# Fitting a minibinder to a 2Fe-2S protein

The target is a 2Fe-2S iron-sulfur cluster-binding protein from Actinomycetes, or possibly one domain of it. Its site combines loops bearing hydrophobic residues, cysteines and asparagines with an acidic helix and the chain's C-terminal tail.

Target sequence: MIIVHDRKDVRHEFDVPEGKALMLQLRPKKIGIIGLCNGNAACGTCHVYVEKEWLDRLPEPDEYEAEMLEEVVERRENSRLACQVEYRAELDGLEMTVAHRS

The starting binder, a helical miniprotein of 86 residues: KTYVERELLEFSPEWLRRLFGRIVRRFLIYIERARGNKRRVKHLARAMLAFLQTNYNVFRGAGELSSEKRETIERNRRFGIWLLNN

Predicted complex (target, then binder):
């Protein structure tokens, strides 16, 4: 399962399937993840802040994600694009906050 | 209004125009980088076409769909369709 804090600081817990991008699982939950580019790292509307204890357990952003992250509003060191993170069972308890709109 | 439309209407029309323009530009850049990989190009073209439909719907629904904006969307849509067929 994952823990998501929305922009109104409301905490949500979701069970999510393995092997799918987080954006695809979060978009239908209507908590601020839009995914306008359908997961192609072209929009930044799936921007999240990953809790520090989890950040180093994620794969490094690739060139496309890193470039898009330079353009998001209020980029931080723990910024990720949720469309570029696939859920795996080892990430059970993964915690993040929906970022400001890009 | 859909969830997407509600979320996007919290932005000003000017900010939405800049955001949507940036998204299209990034799609076009990624399509150029994928040149020679027909499967990847078609994947990106389909994603861009879906976004252009959202772009049209949002600006039409907000009463902000100028003739210039419509023509730009239509031009990029024709390009995306051409990519799917070639």
């Amino acid at each position: 399962m994952i823990i998501v804090h929305d922009r109104k600081d409301v905490r949500h817990e979701f069970d999510v399937p393995e092997g799918k991008a987080l954006m695809l699982q979060l978009r239908p939950k209507k908590i601020g993840i839009i995914g306008l580019c359908n997961g192609n790292a072209a929009c930044g509307t799936c921007h999240v802040y990953v809790e520090k204890e989890w950040l180093d357990r994620l794969p490094e952003p690739d060139e496309y994600e890193a470039e898009m992250l330079e353009e998001v509003v209020e980029r931080r060191e723990n910024s990720r694009l949720a469309c570029q993170v696939e859920y795996r069972a080892e990430l059970d308890g993964l915690e993040m906050t929906v970022a400001h709109r890009s | 209004k859909t969830y997407v439309e509600r979320e996007l209407l919290e932005f000003s029309p000017e900010w939405l125009r800049r955001l949507f323009g940036r998204i299209v530009r990034r799609f076009l850049i990624y399509i150029e980088r994928a040149r020679g990989n027909k499967r990847r190009v078609k994947h990106l073209a389909r994603a861009m076409l879906a976004f252009l439909q959202t772009n049209y719907n949002v600006f039409r629904g907000a009463g902000e769909l100028s003739s210039e904006k419509r023509e730009t969307i239509e031009r990029n849509r024709r390009f995306g369709i051409w990519l799917l067929n070639n």

All structures here are computed, and every change in binding reflects how a prediction model rates the interface, with nothing measured. Each mutant is compared with the template, the best design so far. Edits are always in the binder.

## The hydrophobic loop and acidic helix

What happens with Val4Met and Phe20Val? The binder's Val4, in helix 1, rests on target Ile34, and its Phe20, in helix 2, on target Leu36. The mutant underperforms in silico. Met4 reaches target Arg27, Ile34 and Leu36, but Val20 has no lasting contact, so the shorter side chain at 20 is the likelier cause.

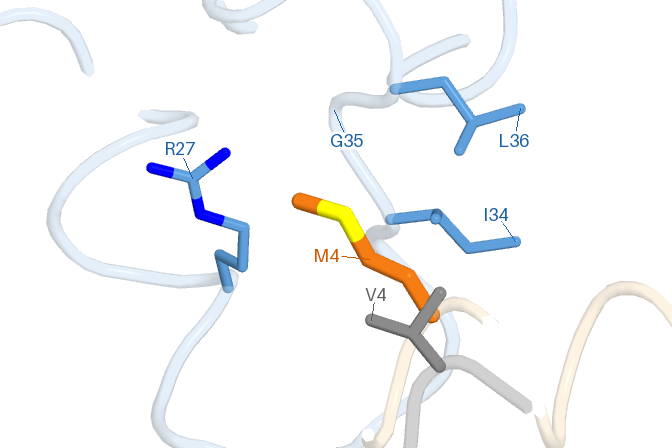
Val4Met near target Arg27, Ile34 and Leu36, with the old side chain gray, the new one orange and target residues blue. Each close-up shows one of several predicted models, with close polar atoms joined by dashes; the text counts only contacts that most of the models share.

How do Arg22Lys and Tyr30Glu fare in helix 2? Arg22 lies against target Met68 and forms a salt bridge with Glu71. Tyr30 covers target Ala41, Ala42 and Tyr64 and hydrogen-bonds to the Ala41 backbone. This pair comes out far behind in the prediction. The binder cannot be placed reliably, though trading a ring for a negative charge near an acidic helix is plausibly costly.

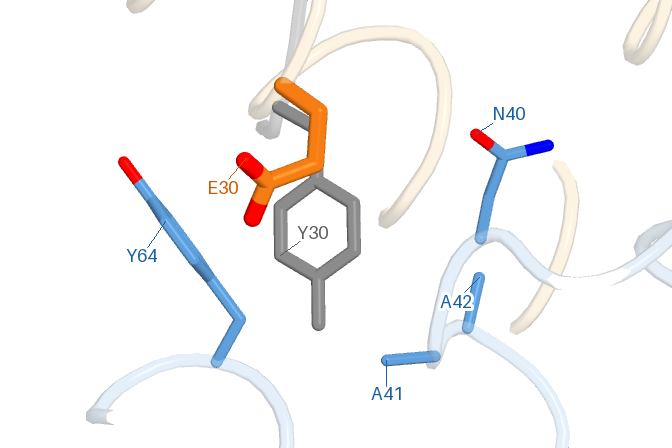
Tyr30Glu beside target Asn40, Ala41, Ala42 and Tyr64.

What follows from Leu19Pro and Arg40Glu? Leu19, in helix 2, grazes target Leu36, Cys43 and Thr45, while Arg40, in helix 3, brushes target Asn40. The mutant underperforms badly in silico. The binder shifts, with Pro19 on target Leu36 and Glu40 hydrogen-bonded to target Tyr64. Proline lacks the backbone hydrogen that helices rely on and may distort helix 2.

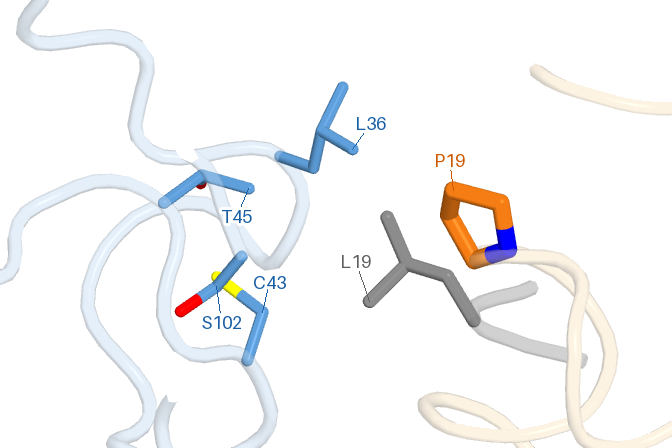
Leu19Pro with target Leu36, Cys43, Thr45 and Ser102.

Do Tyr3Asp and Arg26His change anything? Tyr3, in helix 1, touches target Lys30 and hydrogen-bonds to the backbone of Ile31 and Gly32. Arg26, in helix 2, meets target Ala42 and Met68 and pairs with Glu67 and Glu71. The prediction is about level, and the template stays. Asp3 keeps little contact, but His26 holds target Ala42 and Met68 and hydrogen-bonds to Glu71, perhaps offsetting the lost salt bridges.

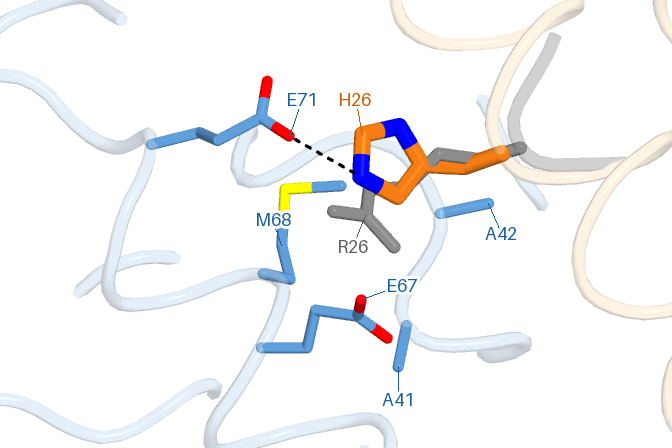
Arg26His among target Ala42, Glu67, Met68 and Glu71.

## Around the cysteines and asparagines

What do Phe11Trp and Ala47Asp do? Phe11, in the loop after helix 1, leans on target Arg101, and Ala47, in helix 3, scarcely reaches target Cys37 and Asn40. The mutant comes out ahead in the prediction and becomes the template. Trp11 lies against target Ile34, while Asp47 hydrogen-bonds to target Asn38 and Asn40. A carboxylate suits those amide donors, although either edit could supply the gain.

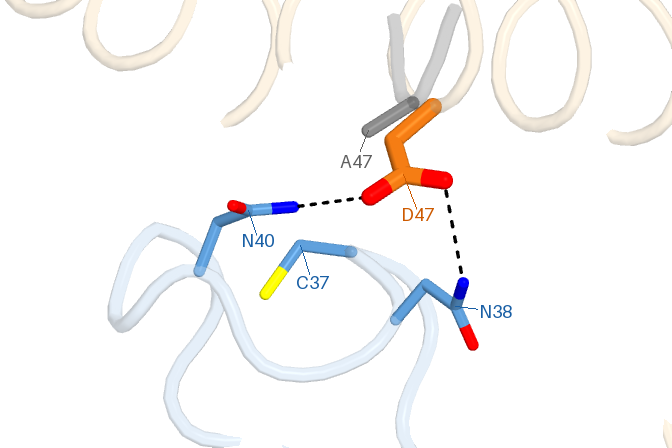
Ala47Asp facing target Cys37, Asn38 and Asn40.

Where do Ile23Gln and Tyr30Arg leave the design? Ile23, in helix 2, sits on target Leu36 and Cys43, and Tyr30 on target Ala41, Ala42 and Tyr64. The prediction puts this mutant far behind. Gln23 hydrogen-bonds to the target backbone at Cys43 and Arg30 does so at Asn40, but binder positions 20 and 23 both lose target Leu36. The new polar contacts apparently cannot replace the lost packing.

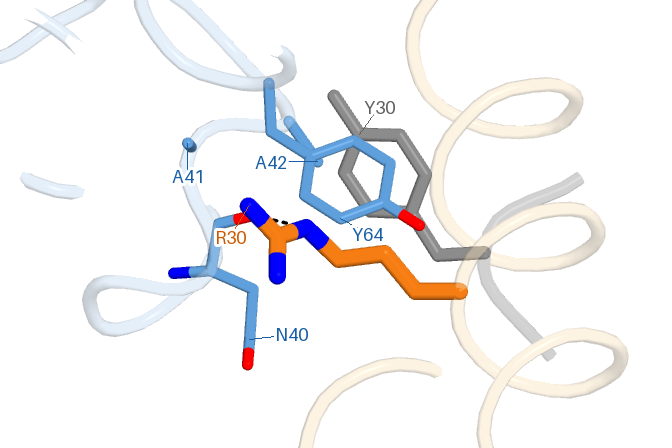
Tyr30Arg with target Asn40, Ala41, Ala42 and Tyr64.

And Ile23Thr with Arg25Ala? Ile23 contacts target Leu36 and Cys43, whereas Arg25, on the same helix, has no regular partner. This mutant outperforms the template in silico, and both edits are kept. Thr23 touches target Ala42 and Cys43, and the binder's Leu19 settles onto target Leu36 and Cys43. A smaller residue at 23 may let the helix sit closer, though its effect is not separated from that of Ala25.

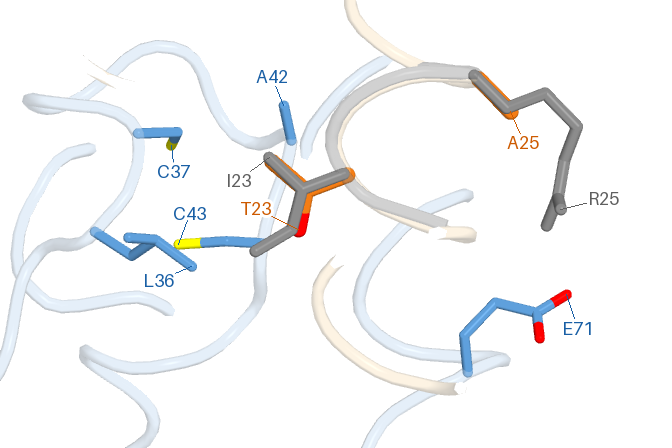
Ile23Thr and Arg25Ala with target Leu36, Ala42, Cys43 and Glu71.

What comes of pairing Phe20Asn with Tyr30Glu? Phe20 covers target Leu36, and Tyr30 spans target Ala41, Ala42 and Tyr64. In silico, the pair underperforms by a wide margin. Asn20 finds no stable partner, and Glu30 retains only target Tyr64. Replacing both rings with small polar groups probably leaves too much nonpolar surface uncovered.

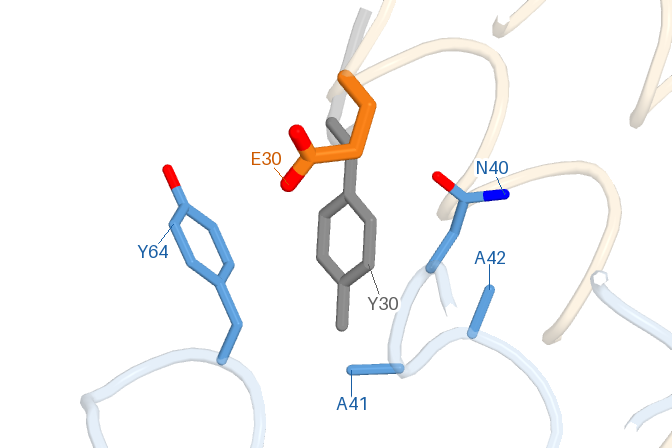
Tyr30Glu near target Asn40, Ala41, Ala42 and Tyr64.

## The C-terminal tail and its neighbors

How does the design respond to Trp15Glu and Phe51Met? Trp15, in helix 2, rests against target Arg101, and Phe51, in helix 3, against target Leu36. The mutant comes out ahead in the prediction and takes over as template. Glu15 forms a salt bridge with target Arg101, while Met51 keeps the contact with target Leu36. Charge pairing may suit the tail, though the more flexible methionine could also contribute.

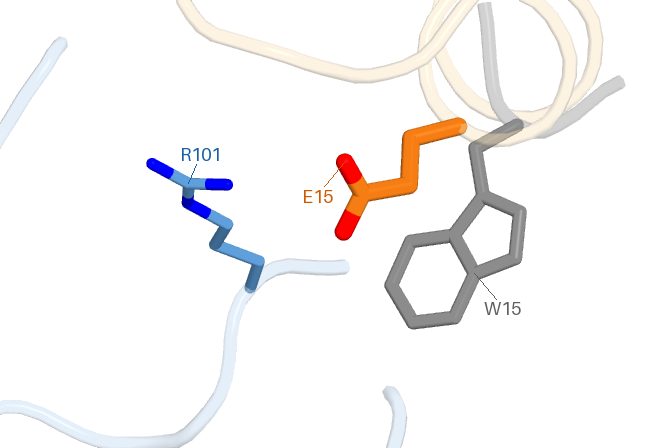
Trp15Glu beside target Arg101.

What about Tyr3Ile and Glu15Tyr? Tyr3 now lies on target Arg27 and Lys30, and Glu15 pairs with target Arg101. Together the edits underperform in silico. Ile3 touches target Pro28 and Lys30, and Tyr15 contacts target Arg101 and Ser102, hydrogen-bonding to their backbone. Since position 3 tolerates aspartate in an earlier mutant, the missing salt bridge is the likelier explanation.

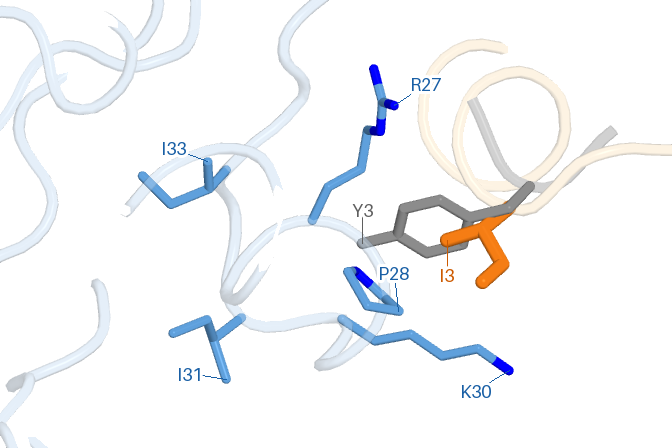
Tyr3Ile near target Arg27, Pro28 and Lys30.

What is the effect of Leu19Phe and Arg22Phe? Leu19 nestles among target Leu36, Cys43 and Thr45. Arg22 touches target Met68, Glu71 and Ser102 and hydrogen-bonds to the backbone of Cys43 and Ser102. The mutant falls far behind in the prediction. No dependable arrangement emerges, so contacts cannot explain the result, but two bulky rings may crowd this region.

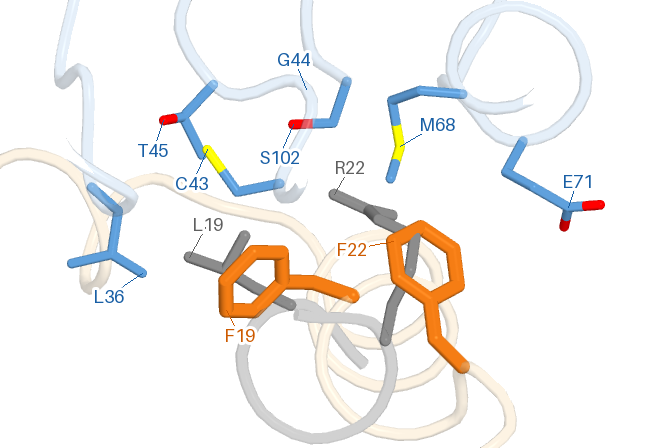
Leu19Phe and Arg22Phe amid target Leu36, Cys43, Thr45, Met68, Glu71 and Ser102.

How do Arg22Leu and Tyr30Phe compare with the template? Both original side chains hydrogen-bond to the target backbone, Arg22 at Cys43 and Ser102 and Tyr30 at Ala41. The mutant underperforms heavily in silico. Its position on the target is uncertain. Neither new side chain can form a hydrogen bond, which may matter even though the ring at 30 survives.

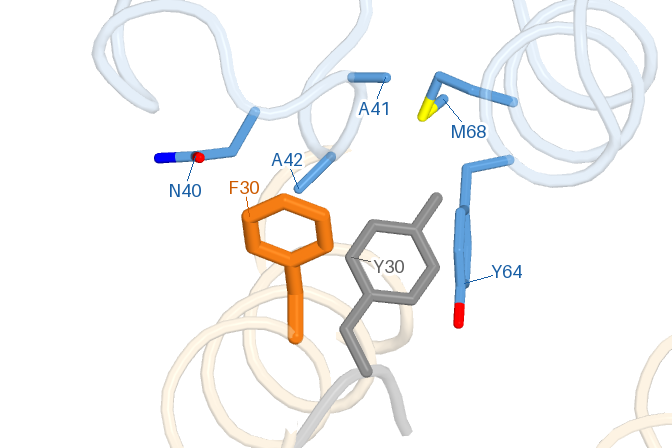
Tyr30Phe with target Ala41, Ala42, Tyr64 and Met68.

## The rim and the Tyr64 patch

What do Arg33His and Arg40Pro bring? Arg33, in helix 2, forms salt bridges with target Glu63 and Glu67 and touches Tyr64, while Arg40 skims target Asn40. The mutant roughly ties in silico and is not kept. His33 hydrogen-bonds to target Tyr64, and Pro40 makes no persistent contact. The salt bridges at 33 appear replaceable.

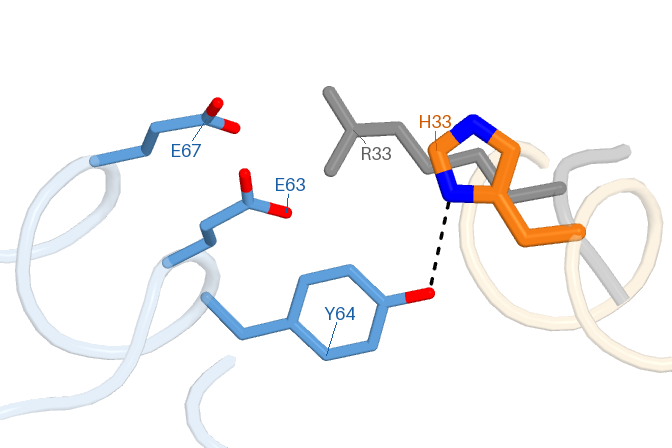
Arg33His facing target Glu63, Tyr64 and Glu67.

Do Glu10Gln and Trp11Tyr make a difference? Glu10, in helix 1, only grazes target Arg101, and Trp11 touches target Ile34, Arg101 and Ser102. The prediction hardly moves, so the template stands. Gln10 remains marginal, and Tyr11 keeps target Ile34 and Arg101, suggesting that either ring can serve.

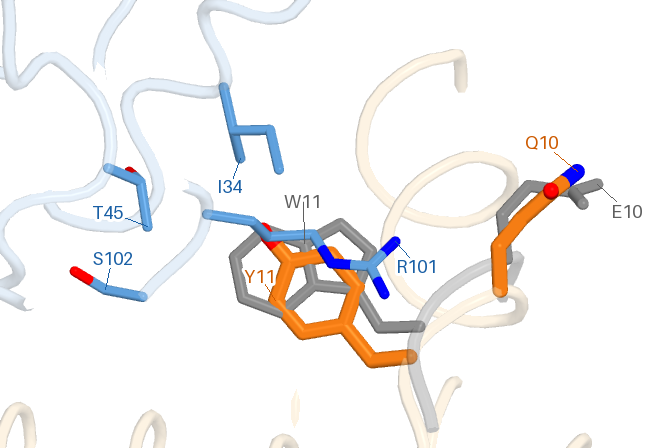
Glu10Gln and Trp11Tyr near target Ile34, Arg101 and Ser102.

What results from Val4Lys and Arg22Gln? Val4 rests on target Ile34, and Arg22 reaches target Cys43, Met68, Glu71 and Ser102. This mutant runs about even in silico and is set aside. Lys4 still meets target Ile34, and Gln22 hydrogen-bonds to target Glu71. Arginine thus seems dispensable at 22, and the earlier losses involving it may owe much to the accompanying edits at 19 and 30.

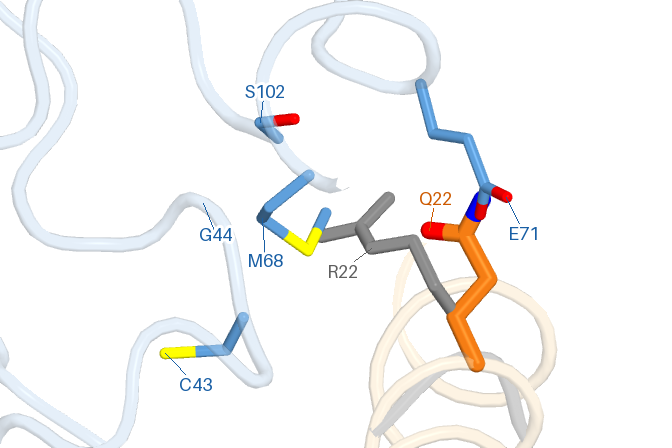
Arg22Gln among target Cys43, Met68, Glu71 and Ser102.

How about Lys1Arg with Glu10Lys? Lys1, at the binder's tip, has no consistent partner, and Glu10 brushes target Arg101. The prediction is essentially unchanged, and the template is retained. Neither new residue gains a contact, which probably explains why even a charge reversal matters little.

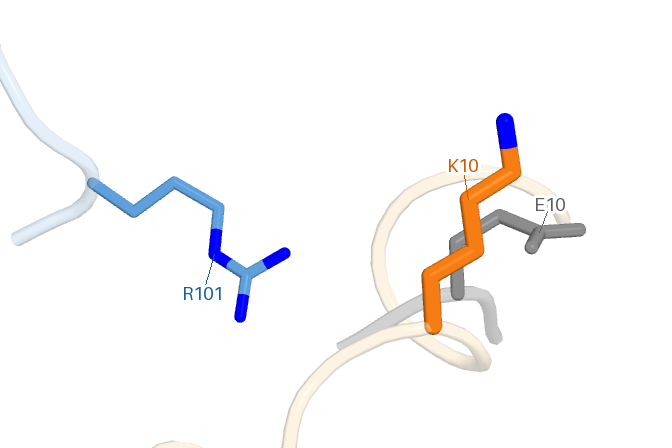
Glu10Lys beside target Arg101.

Where do Tyr30Val and Asp47Thr lead? Tyr30 covers target Ala41, Ala42 and Tyr64, and Asp47 hydrogen-bonds to target Asn38 and Asn40. The mutant comes out behind in the prediction. Val30 keeps only target Tyr64, and Thr47 hardly reaches the asparagines. Both positions lose hydrogen bonds to the same loop, so both may share the cost.

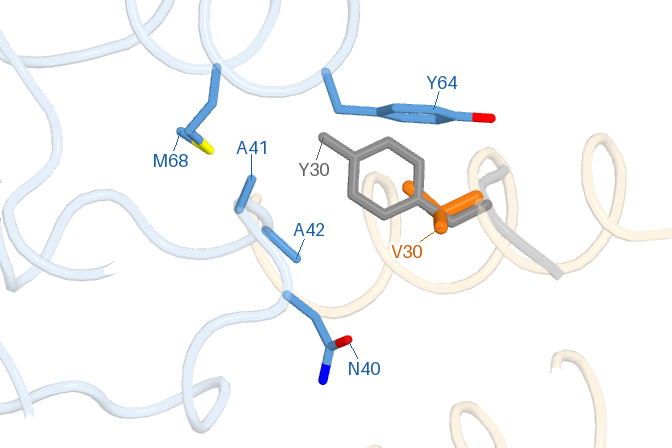
Tyr30Val with target Ala41, Ala42, Tyr64 and Met68.

## The whole interface

The best design carries Phe11Trp, Trp15Glu, Ile23Thr, Arg25Ala, Ala47Asp and Phe51Met. It far outperforms the start in silico, and its interface is predicted with confidence.

Its sequence: KTYVERELLEWSPEELRRLFGRTVARFLIYIERARGNKRRVKHLARDMLAMLQTNYNVFRGAGELSSEKRETIERNRRFGIWLLNN

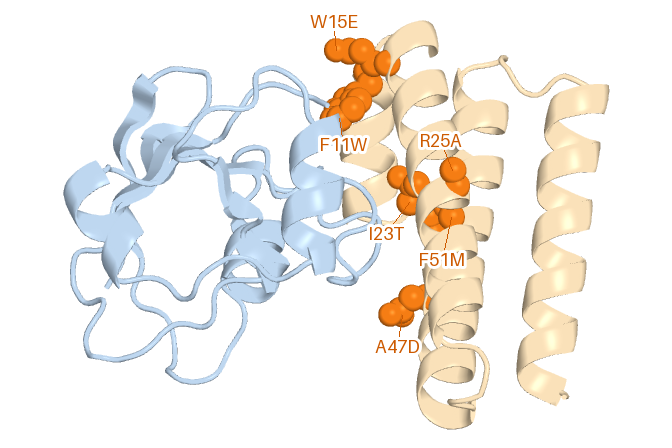
The whole complex, with the target pale blue, the binder pale orange and side chains that differ from the start as orange spheres.

What does this target want from a binder? The predictions favor an interface built on helix 2. Its Leu19, Phe20 and compact Thr23 cover the target's Leu36 and Cys43 patch, and its Phe27 lies over target Cys37, Asn40 and Ala42. Tyr30 offers both a ring for target Tyr64 and a hydrogen bond to the Ala41 backbone. Every mutant lacking that tyrosine falls behind, though each also carries a second edit.

Around this core, the favored design places acidic side chains at 15, for target Arg101, and at 47, for target Asn38 and Asn40. It has an aromatic residue at 11 and a hydrophobic one at 51. Binder positions 22, 26 and 33 face the acidic helix and appear to suit hydrogen-bond donors, without each needing a positive charge. Positions 1 and 10 look permissive.

The predictions argue against proline or a bulky ring at 19, small or polar residues at 20, and any tested replacement of Tyr30. Because the edits come in pairs, each of these preferences remains an inference.